Engineer: The target is a DUF3805 domain-containing protein from Exiguobacterium: MKEYEIDGWFRLTYPEHYEYSEEEDYVSFYSTEADAQGTLQISIYESEDSQEPKQSAMSELNTFLGEFPIDVKIAPSITTETSNMTTAYASGIEDGMHLDVWSLTDGKRLLFLTYVADQVTNEKMEIESIIDSIEWT

The starting binder is a nanobody: EVQLQESGGGLVQAGGSLRLSCAASGSISSYFATGWYRQAPGKQREVVAVIYSSGNTYYVDSVKGRFTISRDNAKNTVYLQMNSLKPEDTAVYYCNVRDRLNPLYGEWGKGTLVTVSS

Modelled complex:
Amino acid sequence: MKEYEIDGWFRLTYPEHYEYSEEEDYVSFYSTEADAQGTLQISIYESEDSQEPKQSAMSELNTFLGEFPIDVKIAPSITTETSNMTTAYASGIEDGMHLDVWSLTDGKRLLFLTYVADQVTNEKMEIESIIDSIEWT
Amino acid sequence: EVQLQESGGGLVQAGGSLRLSCAASGSISSYFATGWYRQAPGKQREVVAVIYSSGNTYYVDSVKGRFTISRDNAKNTVYLQMNSLKPEDTAVYYCNVRDRLNPLYGEWGKGTLVTVSS
């Protein structure tokens, strides 16, 4: 497993056969295998002053889903709530592409994650493992 | 930034065929997806066919068995072969590419009009 970190935001681990690409507004993770199916993208945001974490996480998902013509299959909902991590999740299909979205927040910081793939495969389990490894720094 | 140029549209009788071409200014093999979309008057733009970097394809149900998407990576060109055309296929057809790193956002061509007369 390899490590990735943005100091003051988060760290995660990802498989050896994955690479990442940093852009101005986001970082993308993807398999380098010939049969790679999709891309995990992570964007970072600061929440406005002391917003309730559940409201922030849900609001980001609802705004995103309203922006794109997504056939929503799993409606936005809170899936994890700990002392420092609130996670919202939704899933759908956009133009034949599989889409998962997550919003993770501690009330101050928010990570918005998308996984887009041409079909659902075992790659999603690797993507979920990466997301489960995320810790605030 | 890629430039996309569609060609091959025109007027055709129902039951006829057309082949659309989309020439890209850069390598199409590096994109996550390349596809054809269409917009009929007063309607929203809809997906028609997509070819992914994996080689997998997707078609909207209304064109399955009649339309075929393909690509020629050496020519940076994506094609849509449209057979057994129907009046309801009348629309402006757009080429679209989707970047691997940001696949929800893509670049669009300017469109080519296909008119199918009954």
């Amino acid at each position: 497993m390899k490590e990735y970190e943005i100091d003051g935001w988060f760290r995660l681990t990802y498989p050896e056969h994955y690479e990442y690409s940093e852009e101005e507004d986001y970082v993308s993770f993807y398999s380098t295998e010939a049969d790679a199916q999709g891309t995990l993208q992570i964007s970072i945001y600061e929440s406005e002053d002391s917003q309730e974490p559940k409201q922030s996480a849900m609001s980001e998902l609802n705004t995103f889903l309203g922006e794109f013509p997504i056939d929503v299959k799993i409606a936005p909902s809170i899936t994890t709530e700990t002392s420092n991590m609130t996670t919202a999740y939704a899933s759908g299909i956009e133009d034949g592409m599989h889409l998962d979205v997550w919003s993770l927040t501690d009330g101050k910081r928010l990570l918005f994650l998308t996984y887009v793939a041409d079909q659902v495969t075992n790659e999603k389990m690797e993507i979920e493992s990466i997301i489960d490894s995320i810790e605030w720094t | 930034e890629v430039q996309l140029q569609e060609s091959g549209g025109g007027l055709v009788q129902a039951g006829g065929s057309l082949r659309l071409s989309c020439a890209a200014s850069g390598s199409i093999s590096s994109y996550f997806a390349t596809g054809w979309y269409r917009q009929a008057p007063g309607k929203q733009r809809e997906v028609v066919a997509v070819i992914y970097s994996s080689g997998n394809t997707y078609y909207v149900d209304s064109v399955k068995g009649r339309f075929t998407i393909s690509r020629d990576n050496a020519k940076n060109t994506v094609y849509l072969q449209m057979n057994s055309l129907k009046p309801e296929d009348t629309a402006v057809y757009y080429c679209n590419v989707r970047d691997r790193l940001n696949p929800l956002y893509g670049e669009w061509g300017k469109g080519t009009l296909v008119t199918v007369s009954s």

Where do they meet?

Analyst: Numbering each chain sequentially, the binder's CDR3 lies across the target's strands, including S21, Y26, S28, Q41 and V116, and reaches helical F64. CDR1, CDR2 and framework residues gather around the target's E94 to M97 and D118. Every structure and change in binding here is computed rather than measured.

Engineer: Compare P103L, in CDR3, with the starting design. Which is predicted to bind more tightly?

Analyst: The starting design, by far, so it remains the working design. Proline rests against the target's V116, while the mutant has no reliable modelled placement. Leucine is also hydrophobic, so proline's compact shape or backbone restraint may be what matters.

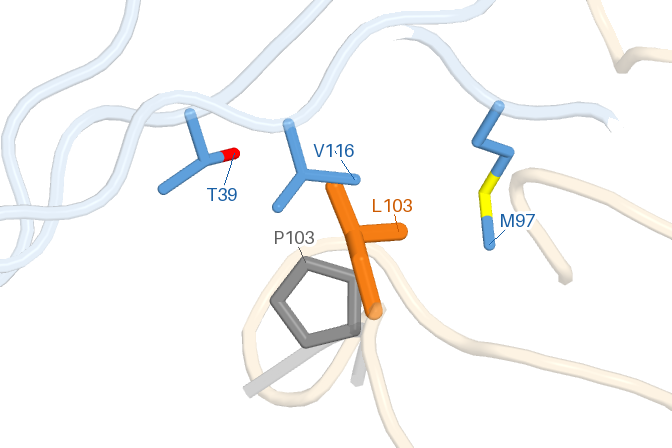
P103L near target T39, M97 and V116, with the old side chain gray, the new one orange and target residues blue. Here and below, any dashes link polar atoms that lie close in one sampled model; the text follows the consensus of the predictions, so the two can differ.

Engineer: How does Y52M, in CDR2, alter predicted recognition?

Analyst: It improves, and this becomes the working design. Tyrosine lies against the target's M97 and D118. Methionine keeps both and adds G96, perhaps because its flexible chain follows the surface closely.

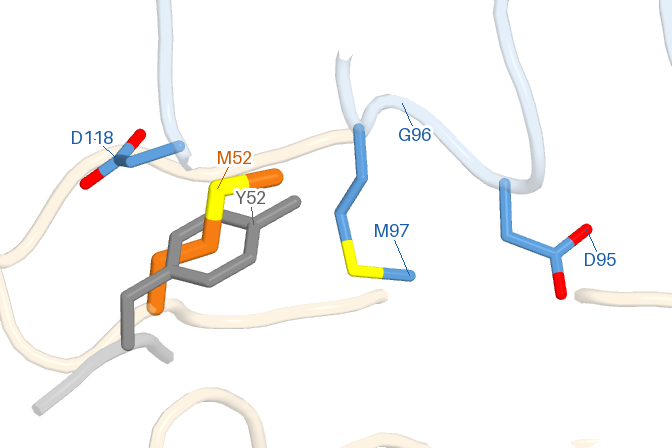
Y52M with target D95, G96, M97 and D118.

Engineer: Is Y58N, also in CDR2, expected to be a stronger binder or a weaker one?

Analyst: Much weaker, so Y58 stays. Its ring covers the target's D95 and G96, and with asparagine no dependable complex emerges. A small amide probably cannot replace that broad surface against the loop.

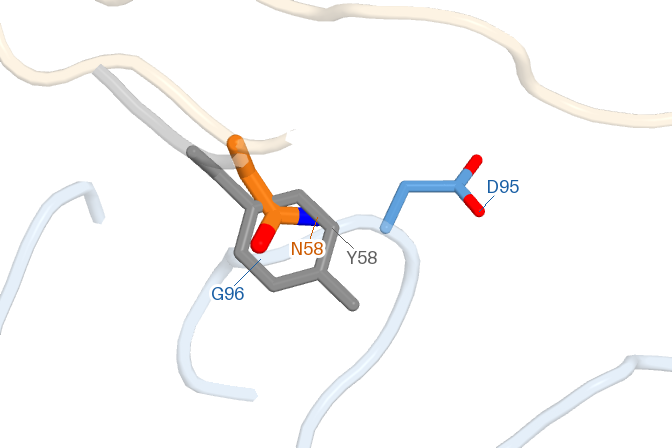
Y58N with target D95 and G96.

Engineer: Between L104S, in CDR3, and the working design, which has the tighter modelled binding?

Analyst: The working design, by a wide margin. Leucine sits among the target's F64, L99, T114 and V116, a largely hydrophobic patch. The mutant's position is uncertain, but serine seems too small and polar to fill that space.

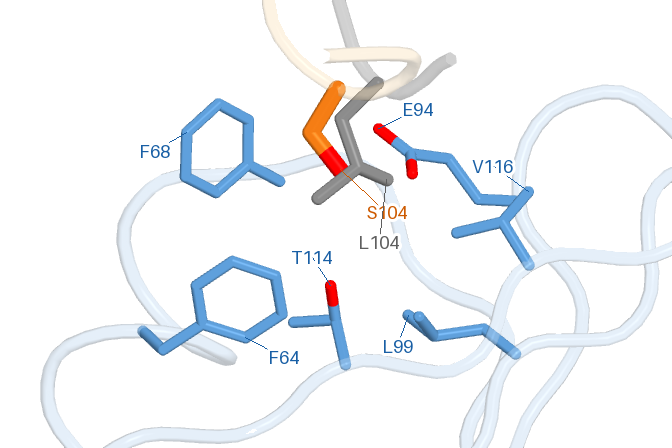
L104S with target F64, F68, E94, L99, T114 and V116.

Engineer: What does L104G do to predicted recognition?

Analyst: It worsens sharply, again without a trustworthy arrangement, and leucine stays. Glycine offers that patch no side chain. Together with serine, this suggests that the lost nonpolar bulk matters.

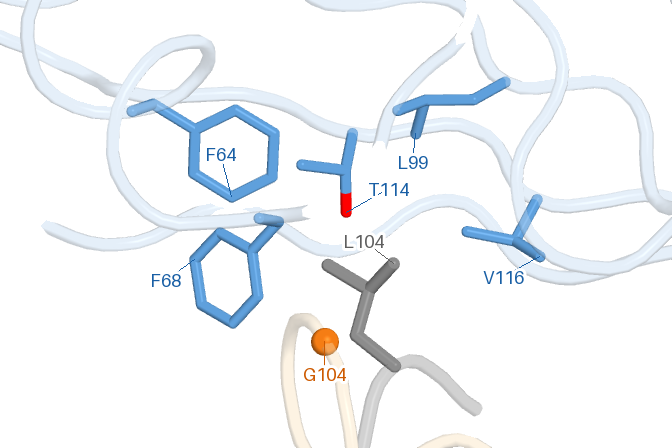
L104G with target F64, F68, L99, T114 and V116.

Engineer: Does P103D come out stronger or weaker?

Analyst: Far weaker in the prediction, with no convincing placement, so proline stays. Aspartate would bring charge beside the target's nonpolar V116. Since leucine also fares badly, losing proline's shape is the likelier common cause.

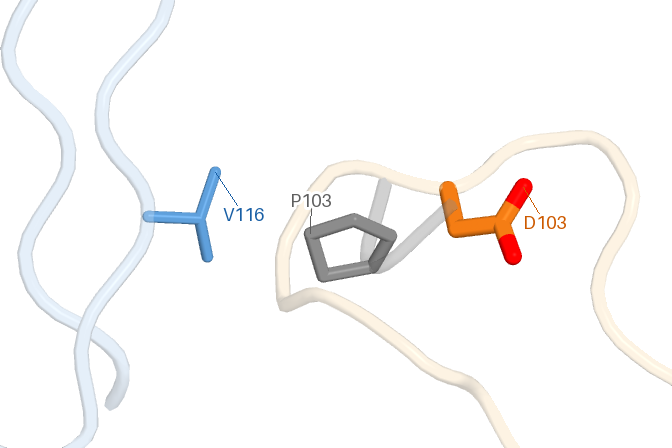
P103D, laid onto the earlier design's pose, with target V116.

Engineer: Compare the mutant combining M52N and CDR3's N102F with the working design. Which should bind more tightly?

Analyst: The predictions strongly favor the working design. There, M52 contacts the target's G96, M97 and D118, while N102 only grazes Y26 and Q41. The mutant has no well-defined placement. It shortens a nonpolar side chain to an amide and swaps another amide for a ring, and either could be responsible.

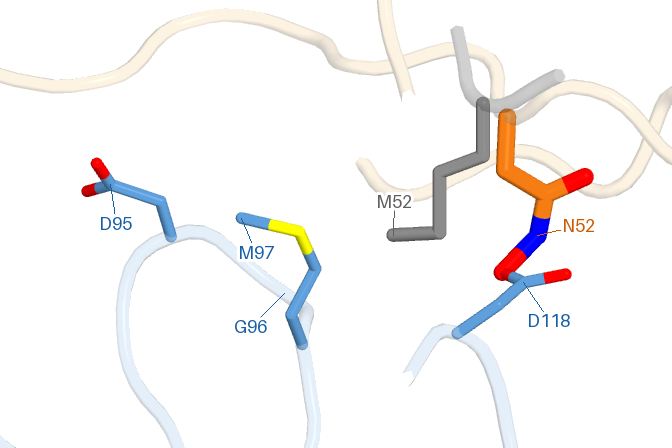
M52N with target D95, G96, M97 and D118.

Engineer: How does M52Y with L101V, in CDR3, change modelled recognition?

Analyst: It improves, giving a new working design. The restored tyrosine contacts the target's M97 and D118 but gives up G96. Valine, like leucine, touches S21 and Y30 and keeps the backbone hydrogen bond to S28, though the one to Q41 disappears. This mutant differs from the start only by L101V, which points to valine as helpful. The contacts do not explain why.

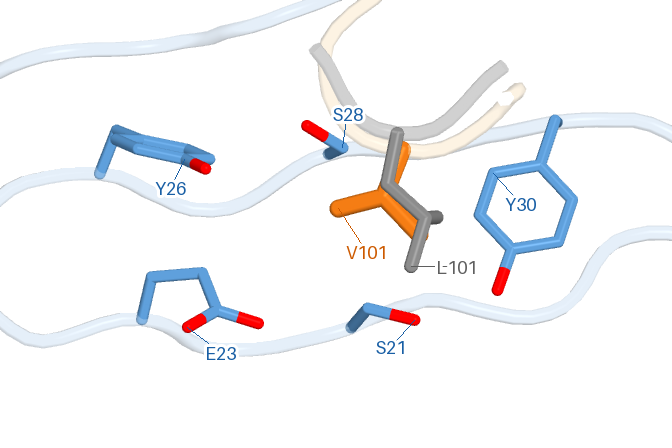
L101V with target S21, E23, Y26, S28 and Y30.

Engineer: Stronger or weaker: what is expected of N102I?

Analyst: Much weaker, so N102 stays. Asparagine lies against the target's Y26 and hydrogen-bonds to Q41. Isoleucine keeps the Y26 contact, but its side chain cannot form that bond, which probably contributes to the loss.

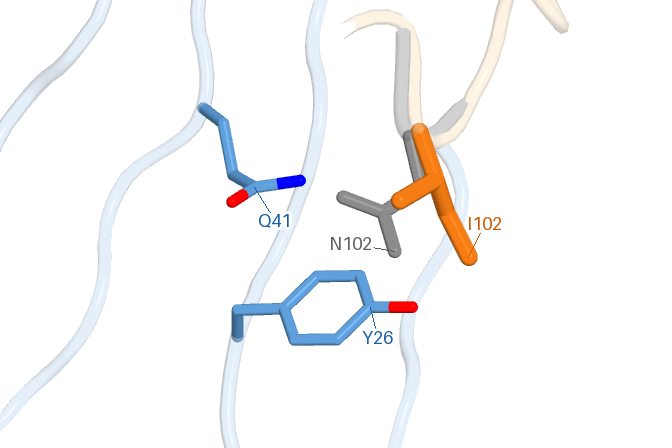
N102I with target Y26 and Q41.

Engineer: Which is predicted to bind more tightly, F32R in CDR1 or the working design?

Analyst: Neither; they look equivalent, and F32 is retained. Phenylalanine contacts the target's M97, V116, A117 and D118. Arginine keeps M97 and forms a salt bridge with D118, possibly offsetting the lost packing. The binder also sits differently, so this is more than a local exchange.

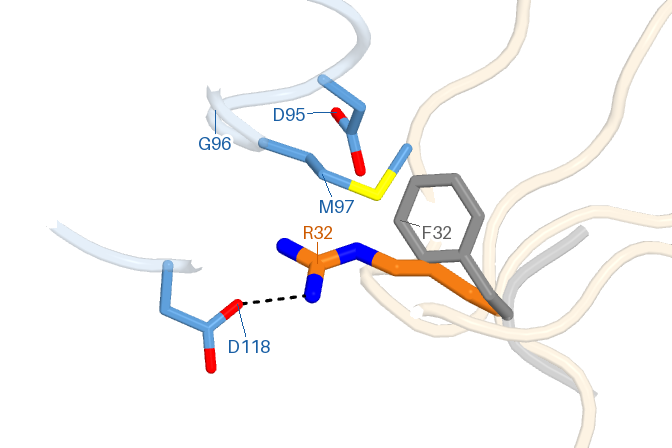
F32R with target D95, G96, M97 and D118, the old binder laid onto the new pose.

Engineer: How does G106P, in CDR3, affect predicted recognition?

Analyst: It improves, and the replacement joins the working design. Neither residue touches the target consistently. Elsewhere, the binder's Y52 gains a hydrogen bond to the backbone of target D95, and V101's backbone gains one to Q41. Proline may act indirectly, holding the loop in a suitable shape.

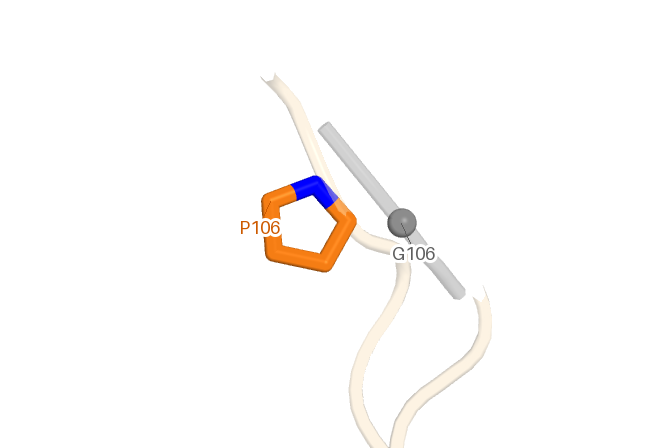
G106P, with no target residue close enough to be drawn.

Engineer: Is R98V, in CDR3, modelled as a stronger binder or a weaker one?

Analyst: A far weaker one, so arginine stays. It forms a salt bridge with the target's D95 and leans on M97. Short, uncharged valine makes no lasting contact, suggesting that this position needs reach, positive charge or both.

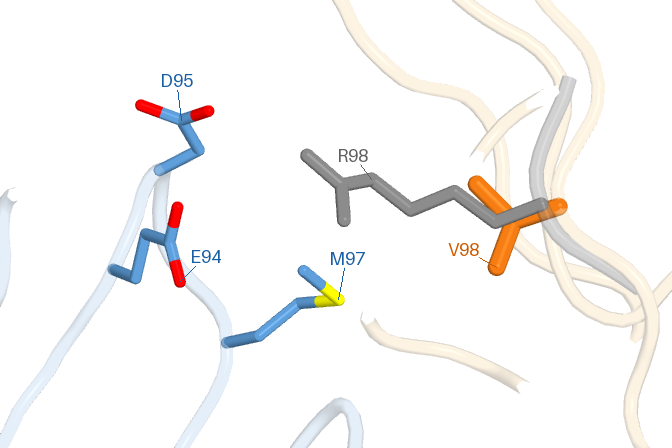
R98V with target E94, D95 and M97.

Engineer: Set N102Y against the working design. Which has the tighter predicted binding?

Analyst: The working design, which is kept. Tyrosine touches the target's Y26 and adds E23, but loses asparagine's hydrogen bond to Q41. The binder's V101 loses its backbone bond to Q41 too. As with isoleucine, packing apparently does not make up for the amide.

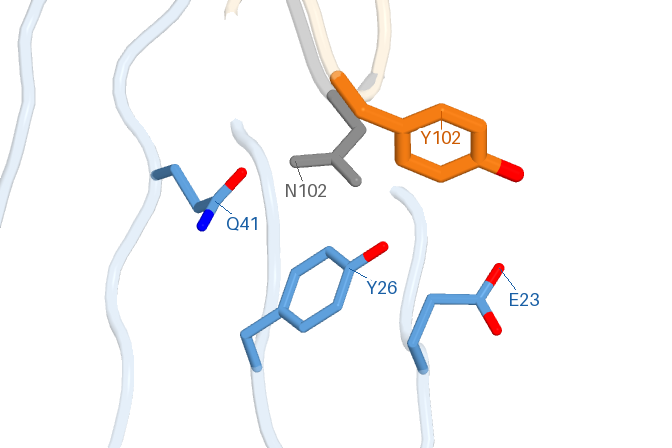
N102Y with target E23, Y26 and Q41.

Engineer: What happens to computed recognition with Y52V and CDR3's Y105M together?

Analyst: It worsens, so both tyrosines stay. Valine keeps contact with the target's D118 but loses M97 and the hydrogen bond to D95's backbone. Methionine fails to maintain Y105's contact with target F68. The binder's N56 gains packing against D118, while V101 loses its bond to Q41. Neither replacement can be blamed alone.

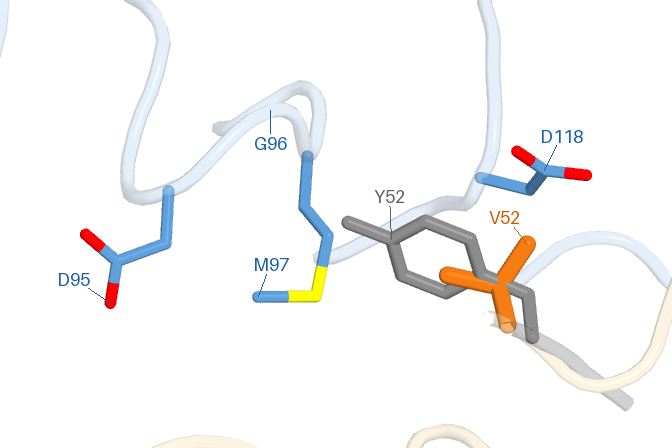
Y52V with target D95, G96, M97 and D118.

Engineer: Would V101I be predicted stronger or weaker?

Analyst: Neither; it comes out about equal, and valine stays. Both touch the target's S21 and make backbone hydrogen bonds to S28 and Q41. Isoleucine also reaches E23, with no evident benefit. Both branch close to the backbone, which may suit the local shape.

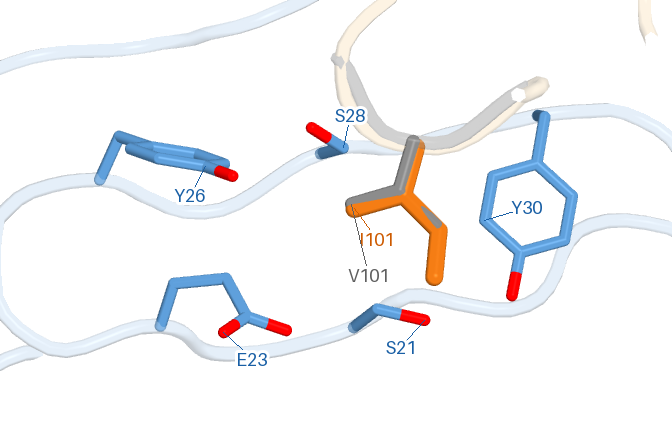
V101I with target S21, E23, Y26, S28 and Y30.

Engineer: Which design is best overall?

Analyst: The one carrying L101V and G106P, with a confidently modelled interface and far better predicted binding than the start: EVQLQESGGGLVQAGGSLRLSCAASGSISSYFATGWYRQAPGKQREVVAVIYSSGNTYYVDSVKGRFTISRDNAKNTVYLQMNSLKPEDTAVYYCNVRDRVNPLYPEWGKGTLVTVSS

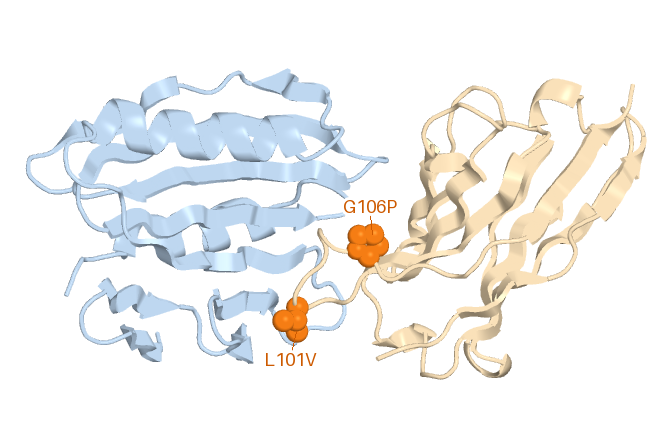
The whole final complex, with the target pale blue, the binder pale orange and side chains that differ from the start as orange spheres.

Engineer: What does this target want from a binder?

Analyst: Along CDR3, the predictions favor arginine at 98 against the target's D95, valine or isoleucine at 101 with its backbone bonded to S28 and Q41, and asparagine at 102 for Q41. They favor proline at 103 beside V116, leucine at 104 against F64, T114 and V116, and proline at 106, probably for loop shape.

Around the target's loops, they favor the binder's Y58 over D95 and G96, and tyrosine or methionine at 52 against M97. Position 32 accepts phenylalanine or, with a different pose, arginine. The binder's Y37 hydrogen-bonds to D95, and S54 and N56 to D118, though their importance is untested. The predictions argue against shrinking 58, 98 or 104, replacing P103, or trading the amide at 102 for hydrophobic bulk.